# Interface chemistry of an antibody Fv against a mitomycin resistance protein

This site on a bacterial mitomycin resistance protein poses a problem of mixed chemistry. Acidic and basic side chains lie close together across helices and loops, with only small nonpolar patches between them. A binder must suit both charges and compensate for the water it displaces from polar groups. Every structure and binding outcome here comes from computation rather than measurement.

Target sequence: MDTETRKLRDLAGVGRAMEEDFHLLGIRTVEALASSDGDLLYKKLCAKKKVHQDPCVLDTFRCAVAQARNPKLPIEQRNWWWWSRRRKAGKA

Starting Fv: VH: QVQLVQSGAEVKKPGSSVKVSCKASGGTFSTYIFSWVRQAPGQGLEYLGYIVAKYDFVRYNQKFKGRVTITADKSTSTAYMELSSLRSEDTAVYYCARSDEPENPAYSLAYWGQGTMVTVSS VL: DVVMTQSPLSLPVTLGQPASISCRSSQSFGGPIQTKFFYWFQQRPGQSPRRLIYKLSTRSSGVPDRFSGSGSGTDFTLKISRVEAEDVGVYYCMQNLEYPPTFGQGTKLEIK

Folding the sequences together gives this model.
């Protein structure tokens, strides 16, 4: 029997600005983030702000979703650049 | 009550393309996840991809990248799946399915269309 | 892709008796968050699939409480406490933890 105790800001790389972006997208909890598709969240953010977002934002969203889904995510995968390299290799 | 009505059965020759439609009624269309799944005769289920029409966001199973195109028309609440370069192995019933929550993949595949038989034969 | 392996593939059951279907995943579901991406589907003869159970153990609307899902790690189970005639069909497990979603090969439940 486990309950989610983490806040969004507890996730590696999730600062105030990213938390505000999640709130803009209606994501306020780690559980809600874990249920999301990070690629879709990125697309929604671009649409909501009506401005193209840097591809690194996609990498940070993928990273945050992976952490939300796995509290024991390997340390290397908690770094947005791990996801950046995965995207550039065509794997994500 | 959500209803997904698919286009009718198709018989196609190898090398051609097929486009299957899925008309949704009984709810909001544009924010829900519409998925495509196929089932070859006597076989199990295989996921093709999904669309969220509001954002024109499509995610494919990479096995089918380059052959499958998933689109939607918000004005008619209709999702489409087109499969090109057809082979006999593509003979299957093609299903559309909708999530019961907007934009949330954990809730995918809640409501299913009746299926569309696509037969590929020379 | 994540491979989902069901057993048995064929399951004859006497009416009113319990039934149990196993599904093993090639990738572990680590804890209660990840197991929310585990599902069971039912396909009755001649019909479209129906989402039976989602989020590991939540029954879809209209699914009787004789159906239950459980499991952790790589091992998951669908149980039917008392099989009824309308339960005949093929049951599929599915994961949506790693894209693309993948299904087990199916378990055909038949009445003896």
């Amino acid at each position: 029997m486990d309950t989610e105790t983490r806040k969004l800001r507890d996730l590696a790389g999730v600062g105030r600005a990213m938390e505000e972006d999640f709130h803009l997208l209606g994501i306020r909890t780690v559980e809600a983030l874990a249920s999301s598709d990070g690629d879709l969240l990125y697309k929604k953010l671009c649409a909501k702000k009506k401005v193209h977002q840097d591809p690194c934002v996609l990498d940070t969203f993928r990273c945050a979703v992976a952490q939300a889904r796995n509290p024991k995510l390997p340390i290397e995968q908690r770094n947005w650049w791990w996801w950046s390299r995965r995207r550039k290799a065509g794997k994500a | 009550q959500v209803q997904l009505v698919q286009s009718g059965a198709e018989v196609k020759k190898p090398g051609s393309s097929v486009k299957v439609s899925c008309k949704a009624s009984g709810g909001t269309f544009s924010t829900y996840i519409f998925s495509w799944v196929r089932q070859a005769p006597g076989q199990g289920l295989e996921y093709l991809g999904y669309i969220v029409a509001k954002y024109d966001f499509v995610r494919y199973n990479q096995k089918f990248k380059g052959r499958v195109t998933i689109t939607a028309d918000k004005s008619t609440s209709t999702a489409y799946m087109e499969l090109s370069s057809l082979r006999s192995e593509d003979t299957a019933v093609y299903y559309c399915a909708r999530s019961d929550e907007p934009e949330n993949p954990a809730y995918s595949l809640a409501y299913w269309g009746q299926g569309t038989m696509v037969t590929v034969s020379s | 892709d994540v491979v989902m392996t069901q057993s048995p593939l064929s399951l004859p059951v006497t009416l009113g008796q319990p039934a149990s279907i196993s599904c093993r995943s090639s990738q572990s579901f680590g804890g209660p968050i990840q197991t929310k991406f585990f599902y069971w589907f039912q396909q009755r003869p001649g019909q479209s699939p129906r989402r039976l159970i989602y989020k590991l153990s939540t029954r879809s609307s209209g699914v009787p409480d004789r159906f239950s899902g459980s499991g952790s790690g790589t091992d998951f189970t669908l149980k039917i406490s008392r099989v009824e005639a309308e339960d005949v069909g093929v049951y599929y497990c599915m994961q949506n933890l790693e894209y693309p979603p993948t299904f087990g090969q199916g378990t055909k439940l038949e009445i003896k």

Numbering runs sequentially along each chain, without an antibody scheme. Binder residues are marked VH or VL, and unmarked residues are the target's. Each step is compared with the parent sequence, the best design up to that point.

## The Asp37 and Arg69 regions

Step 1, VH p.Arg59Gly + VH p.Ala106Gly + VL p.Gln34Leu, comes out far behind in the prediction. In the parent sequence, VH Arg59 forms a salt bridge with target Asp37, VL Gln34 hydrogen-bonds to the Arg69 backbone, and VH Ala106 has no steady partner. Glycine and leucine side chains cannot supply those polar interactions, which may explain why the variant has no reliable modelled placement.

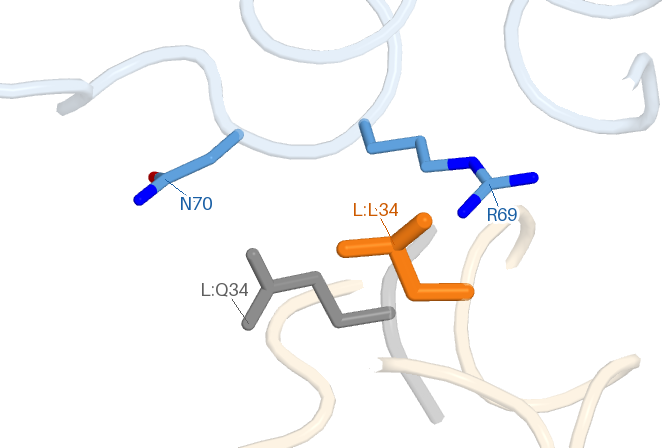
VL p.Gln34Leu is shown with the old side chain in gray, the new one in orange, and target Arg69 and Asn70 in blue. Only one of the repeated predictions is pictured each time, with dashes for its possible hydrogen bonds; the description keeps to bonds found in a majority of the models.

Step 2, VH p.Val52Gly + VL p.Gly30Leu + VL p.Ile33Asp, is predicted to be very harmful. It removes side chains that rest against the target: VH Val52 on Leu40, and VL Ile33 on Arg69 and Pro71. VL Gly30 has no consistent contact to lose. Reduced nonpolar packing is a plausible cause, but the variant's position is too uncertain to assign new contacts.

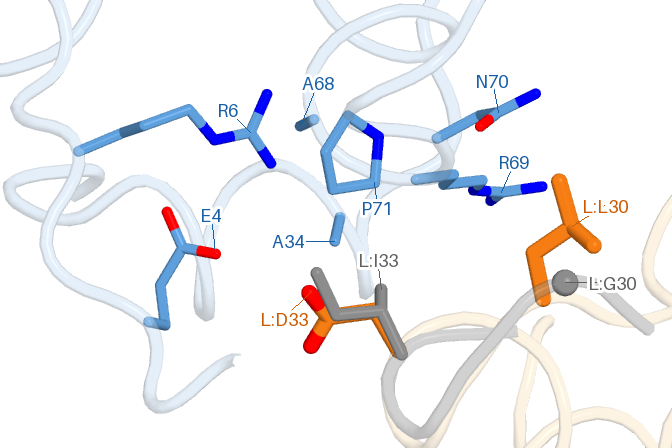
VL p.Ile33Asp and VL p.Gly30Leu appear with target residues including Glu4, Arg69 and Pro71.

With step 3, VH p.Arg59Lys + VH p.Asn104Ser + VL p.Lys36Leu, the modelled interaction gets stronger. VH Lys59 keeps the Asp37 salt bridge, and VH Ser104 hydrogen-bonds to the backbone of Ser35, a residue the asparagine only grazes. VL Leu36 brushes Ser35, whereas the lysine has no steady partner, and VH Ala106 now packs there too. A closer fit around Ser35 may account for the gain, though no single mutation can be credited. All three carry forward.

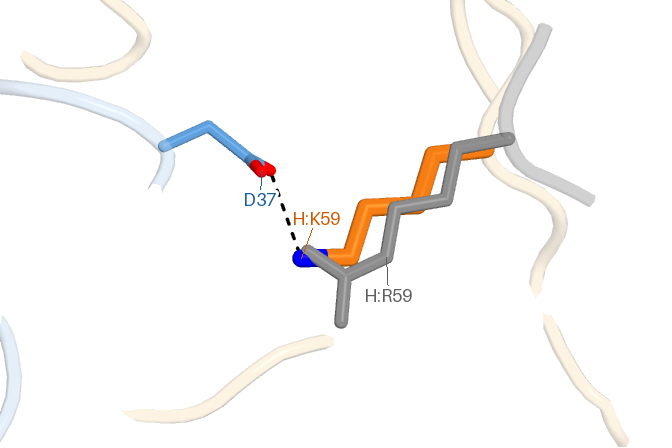
VH p.Arg59Lys is shown with target Asp37.

## CDR-H2 and the Leu40 helix

Step 4, VH p.Tyr55Asp + VH p.Ser104His + VL p.Ile33Lys, is predicted to diminish binding. New salt bridges join VH Asp55 to Lys44 and VL Lys33 to Glu31. However, the tyrosine's contact with Ala47, the isoleucine's with Glu4 and the serine's bond to Ser35 all disappear. Charged groups are costly to strip of water, so the new pairs may not repay these losses.

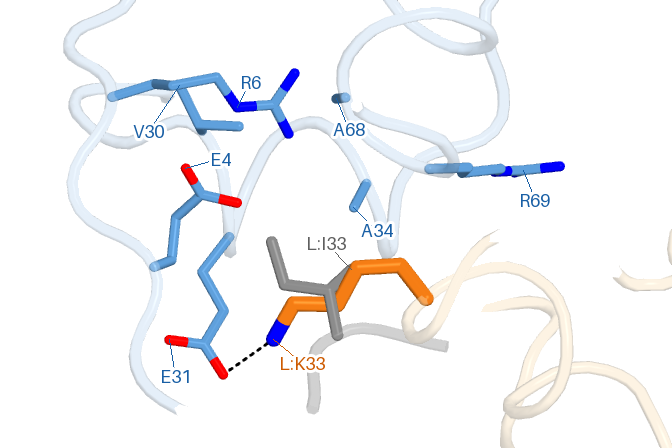
VL p.Ile33Lys appears with target residues including Glu4, Glu31, Ala34 and Arg69.

Step 5, VH p.Phe57Tyr + VL p.Gln34Asn + VL p.Phe37Leu, comes out about level in the prediction. VH Tyr57 retains the ring's packing on Asp37, Asp39 and Leu40, reaches Lys43 and adds a hydrogen bond to Asp37. VL Asn34 and VL Leu37 preserve their predecessors' contacts with Arg69. The extra bonding brings no net advantage, and the parent sequence stays.

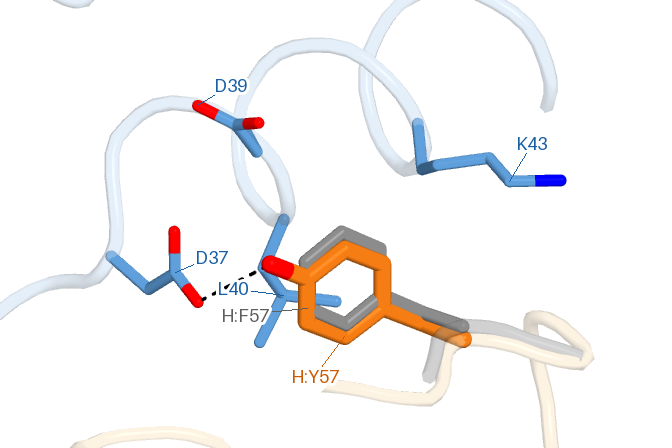
VH p.Phe57Tyr is shown with target Asp37, Asp39, Leu40 and Lys43.

In step 6, VH p.Phe57Tyr + VH p.Glu103Leu + VL p.Phe37Ser, the modelled interaction gets much weaker. VH Tyr57 makes the same contacts as in step 5, so suspicion falls on its companions. VH Leu103 still lies against Leu40 and Lys44 but cannot reproduce the glutamate's salt bridge to Lys44. The small VL Ser37 loses the phenylalanine's packing on Arg69. Either loss, or both, could be responsible.

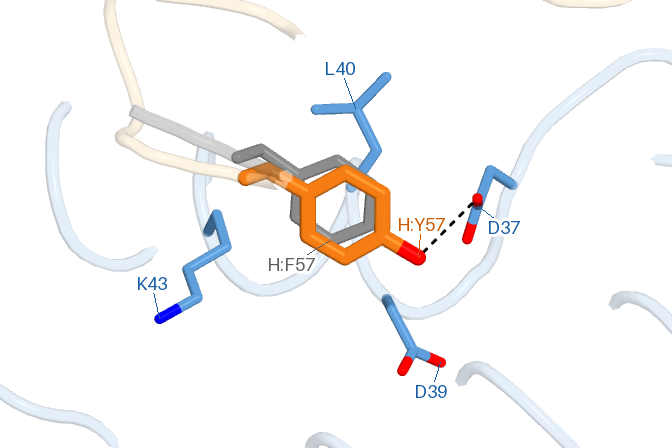
Target Asp37, Asp39, Leu40 and Lys43 are drawn around VH p.Phe57Tyr.

Step 7, VH p.Asp56Gly + VH p.Phe57Thr + VH p.Ser104Asp, is predicted to diminish binding sharply. VH Asp56 only skims Lys43 in the parent sequence, but the VH Phe57 ring covers Asp37, Asp39 and Leu40, and VH Ser104 bonds to Ser35. Removing the ring while adding a carboxylate near an acidic stretch may be unfavorable. No dependable complex emerges to check this against.

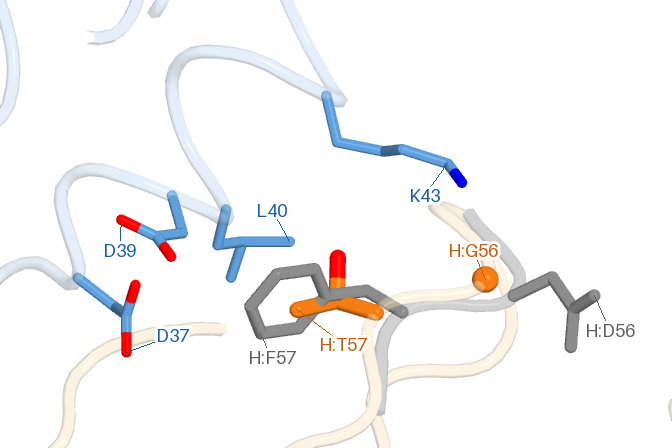
VH p.Phe57Thr and VH p.Asp56Gly are overlaid on the parent's pose with target Asp37, Asp39, Leu40 and Lys43.

## The N-terminal loop and the Asp37 patch

Step 8, VL p.Thr35Arg alone, is predicted to boost binding. The threonine in CDR-L1 has no steady target contact, whereas the longer, positive arginine forms a salt bridge with Asp2. Nearby, VL Pro32 gains contact with Thr3. The benefit belongs to this mutation and probably reflects charge complementarity with the target's acidic N-terminal loop. It joins the parent sequence.

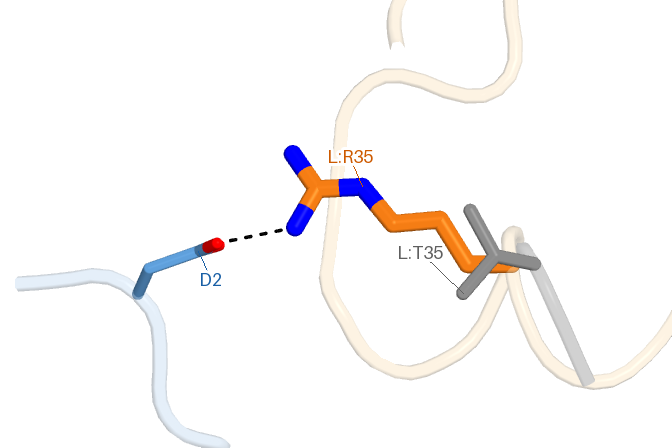
VL p.Thr35Arg is shown with target Asp2.

Step 9, VH p.Tyr50Trp + VH p.Lys59Tyr + VL p.Pro32Lys, falls far behind in the prediction. VH Trp50 packs against Asp37 and Leu40 but gives up the tyrosine's hydrogen bond to Asp37, and VH Tyr59 loses the salt bridge to the same residue. VL Lys32 keeps the proline's contact with Asp2 but leaves Thr3 and Glu4. Covering Asp37 without a countercharge may be costly, even with a new hydrogen bond from VL Tyr99.

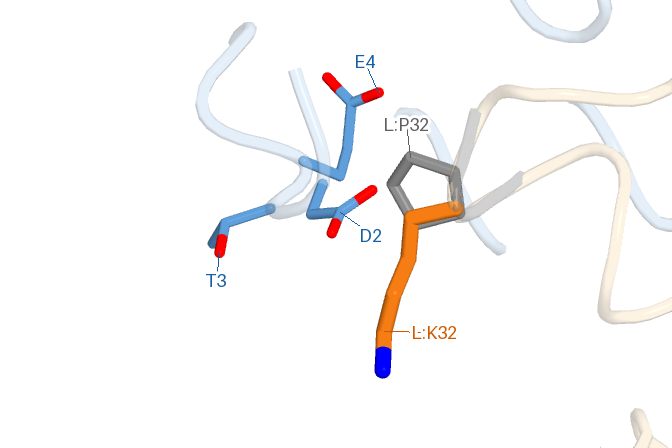
VL p.Pro32Lys appears with target Asp2, Thr3 and Glu4.

Step 10, VH p.Tyr50Phe + VH p.Phe57Val + VH p.Ser104Asn, is predicted to be harmless but no better, and is not kept. VH Phe50 loses the hydrogen bond to Asp37, and VH Asn104 trades the bond to Ser35 for simple packing. VH Val57 leaves Asp37 but lies against Asp39, Leu40 and Lys43. Neither hydrogen bond seems essential in this combination, and nor does the ring at VH 57.

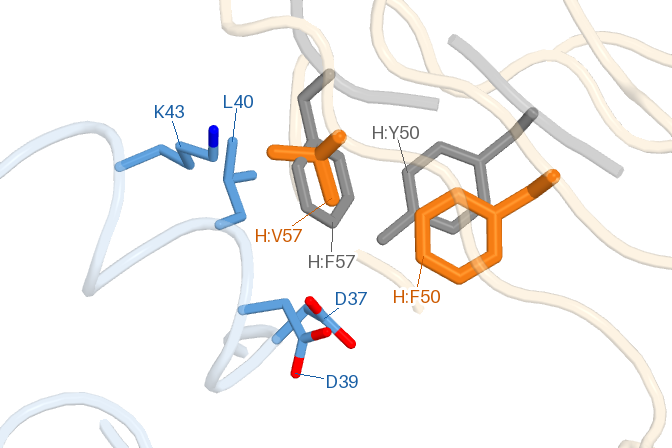
VH p.Phe57Val and VH p.Tyr50Phe are shown with target Asp37, Asp39, Leu40 and Lys43.

## CDR-H3 and its neighbors around Ser35

Step 11, VH p.Lys59Arg + VH p.Ser104Asn + VH p.Pro105Leu, comes out ahead in the prediction and becomes the parent sequence. VH Arg59 pairs with Asp39 as well as Asp37, while VH Asn104 only grazes Ser35. Where the proline rests on Ser36 and Asp37, VH Leu105 packs against Ser35 and Asp37 and forms a backbone-to-backbone hydrogen bond with Ser35. Proline lacks a backbone NH, so supplying one may help, although the mutation is not tested alone.

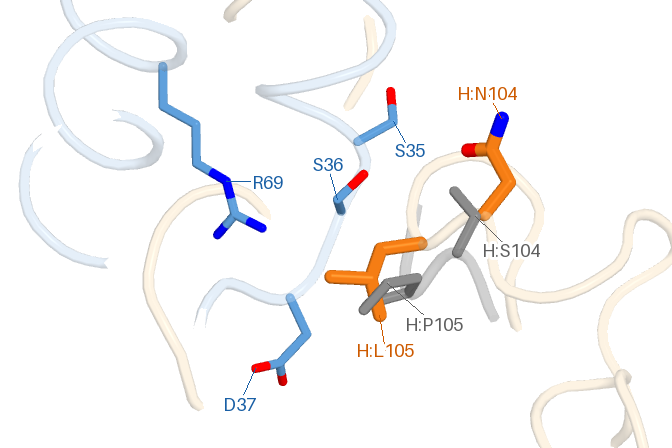
VH p.Pro105Leu and VH p.Ser104Asn appear with target Ser35, Ser36, Asp37 and Arg69.

Step 12, VH p.Asn104Ser + VL p.Gly31Ser + VL p.Arg35Leu, leaves the modelled interaction essentially unchanged and is not adopted. VH Ser104 stays at the margin of Ser35, VL Ser31 gains contact with Pro71, and VL Leu35 settles against Met1. In this parent sequence VL Arg35 only brushes Met1 and Asp2, so there is no salt bridge to lose, which may explain the tolerance.

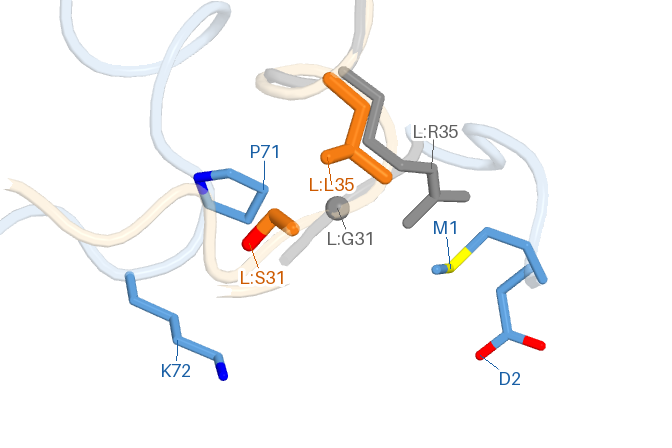
VL p.Arg35Leu and VL p.Gly31Ser are shown with target Met1, Asp2, Pro71 and Lys72.

Step 13, VH p.Leu105Trp, is predicted to be harmful. The backbone bond to Ser35 survives, but the leucine's packing on Ser35 and Asp37 does not. VH Arg59 also lets go of Asp39, and VL Gln34 loses its bond to Arg69. The bulky indole apparently fits poorly and disturbs other parts of the interface.

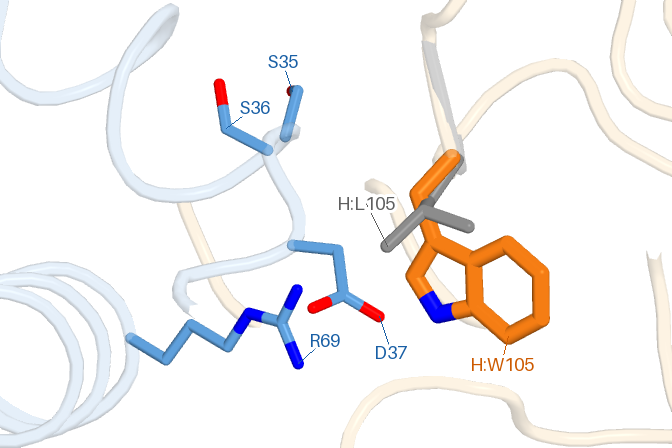
VH p.Leu105Trp appears with target Ser35, Ser36, Asp37 and Arg69.

For step 14, VH p.Arg59Lys, predicted binding is about the same, and arginine is retained. Lysine keeps the salt bridge to Asp37 and drops the one to Asp39. This suggests that a positive partner for Asp37 is enough and that reaching Asp39 adds little.

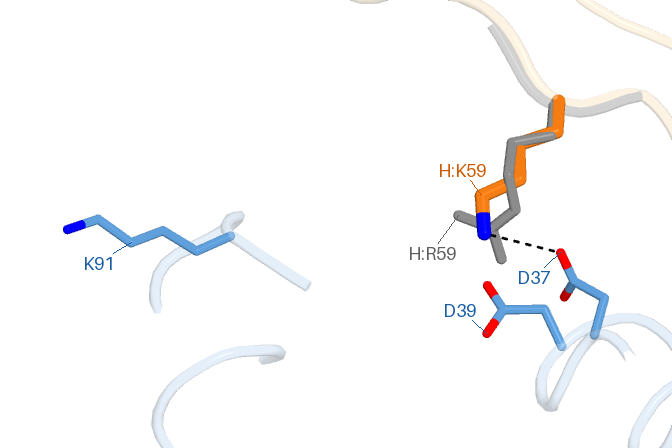
VH p.Arg59Lys is shown with target Asp37, Asp39 and Lys91.

Step 15, VH p.Ala106Ile + VL p.Leu36Tyr + VL p.Phe37Ile, makes the modelled interaction much weaker. VH Ile106 packs against Ser35, which the alanine hardly reaches, while VL Ile37 loses the phenylalanine's contact there. VL Tyr36, like the leucine, lies on Glu31. The backbone bonds from VH Tyr55 and VH Asp56 to Lys43 also vanish. Added bulk may shift how the Fv sits, but the causes cannot be separated.

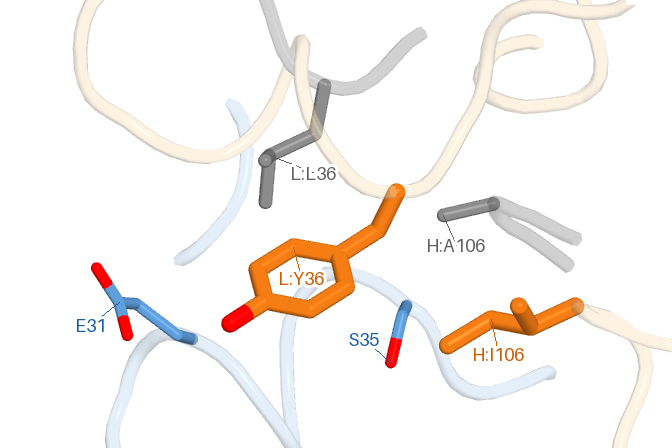
VL p.Leu36Tyr and VH p.Ala106Ile appear with target Glu31 and Ser35.

Step 16, VH p.Asp56Leu + VH p.Leu105Gln + VL p.Leu97Ile, comes out behind in the prediction. VH Leu56 and VL Ile97 preserve the backbone bonds to Lys43 and Arg69, respectively. VH Gln105 holds on to Ser35 but no longer packs against Asp37, and VH Arg59 loses Asp39. Since step 14 tolerates the latter loss, poorer packing at VH 105 is a likelier, though unproven, explanation.

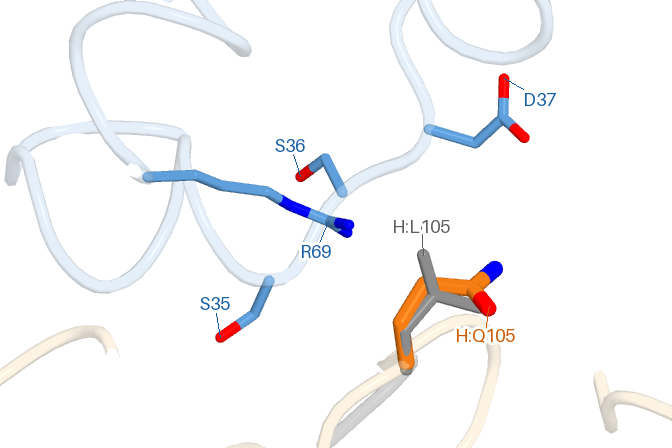
VH p.Leu105Gln is shown with target Ser35, Ser36, Asp37 and Arg69.

## The whole interface

The best design is that of step 11, which comes out far ahead of the start in the prediction. It differs by VH p.Pro105Leu + VL p.Thr35Arg + VL p.Lys36Leu, since VH 59 and VH 104 return to their starting residues.

Final Fv: VH: QVQLVQSGAEVKKPGSSVKVSCKASGGTFSTYIFSWVRQAPGQGLEYLGYIVAKYDFVRYNQKFKGRVTITADKSTSTAYMELSSLRSEDTAVYYCARSDEPENLAYSLAYWGQGTMVTVSS VL: DVVMTQSPLSLPVTLGQPASISCRSSQSFGGPIQRLFFYWFQQRPGQSPRRLIYKLSTRSSGVPDRFSGSGSGTDFTLKISRVEAEDVGVYYCMQNLEYPPTFGQGTKLEIK

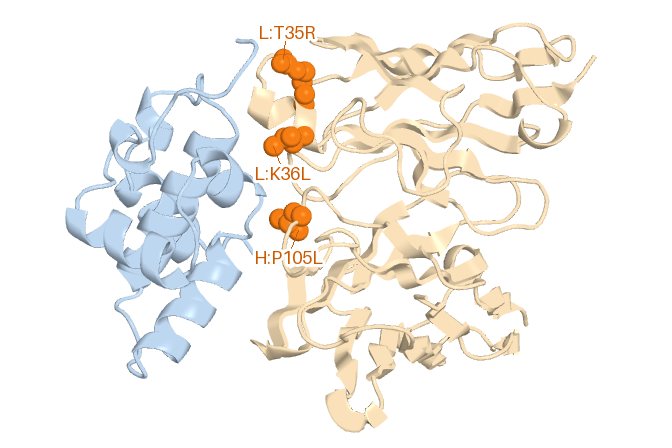
The final complex shows the target in pale blue and the binder in pale orange, with side chains that differ from the start as orange spheres.

The predictions favor a positive side chain, arginine or lysine, at VH 59 opposite Asp37. Beside Ser35 they favor leucine at VH 105, which combines a backbone hydrogen bond with moderate nonpolar bulk. The Leu40 helix is covered by VH Tyr55 and VH Phe57, with VH Glu103 paired to Lys44. Tyrosine or valine at VH 57, phenylalanine at VH 50, and serine or asparagine at VH 104 are tolerated in some combinations.

On the VL side, the favored design places VL Pro32, VL Ile33 and VL Leu36 against the N-terminal loop and Glu31, with VL Phe37 on Ser35. VL Gln34 and the VL Leu97 backbone hydrogen-bond to Arg69. Arginine is preferred to threonine at VL 35, although its salt bridge does not persist and leucine is tolerated in one combination.

The predictions argue against tryptophan at VH 105. More tentatively, because the mutations come in groups, they disfavor removing the countercharges for Asp37 or Lys44, crowding Ser35, and replacing nonpolar packing residues with small polar or charged ones, even when new salt bridges form.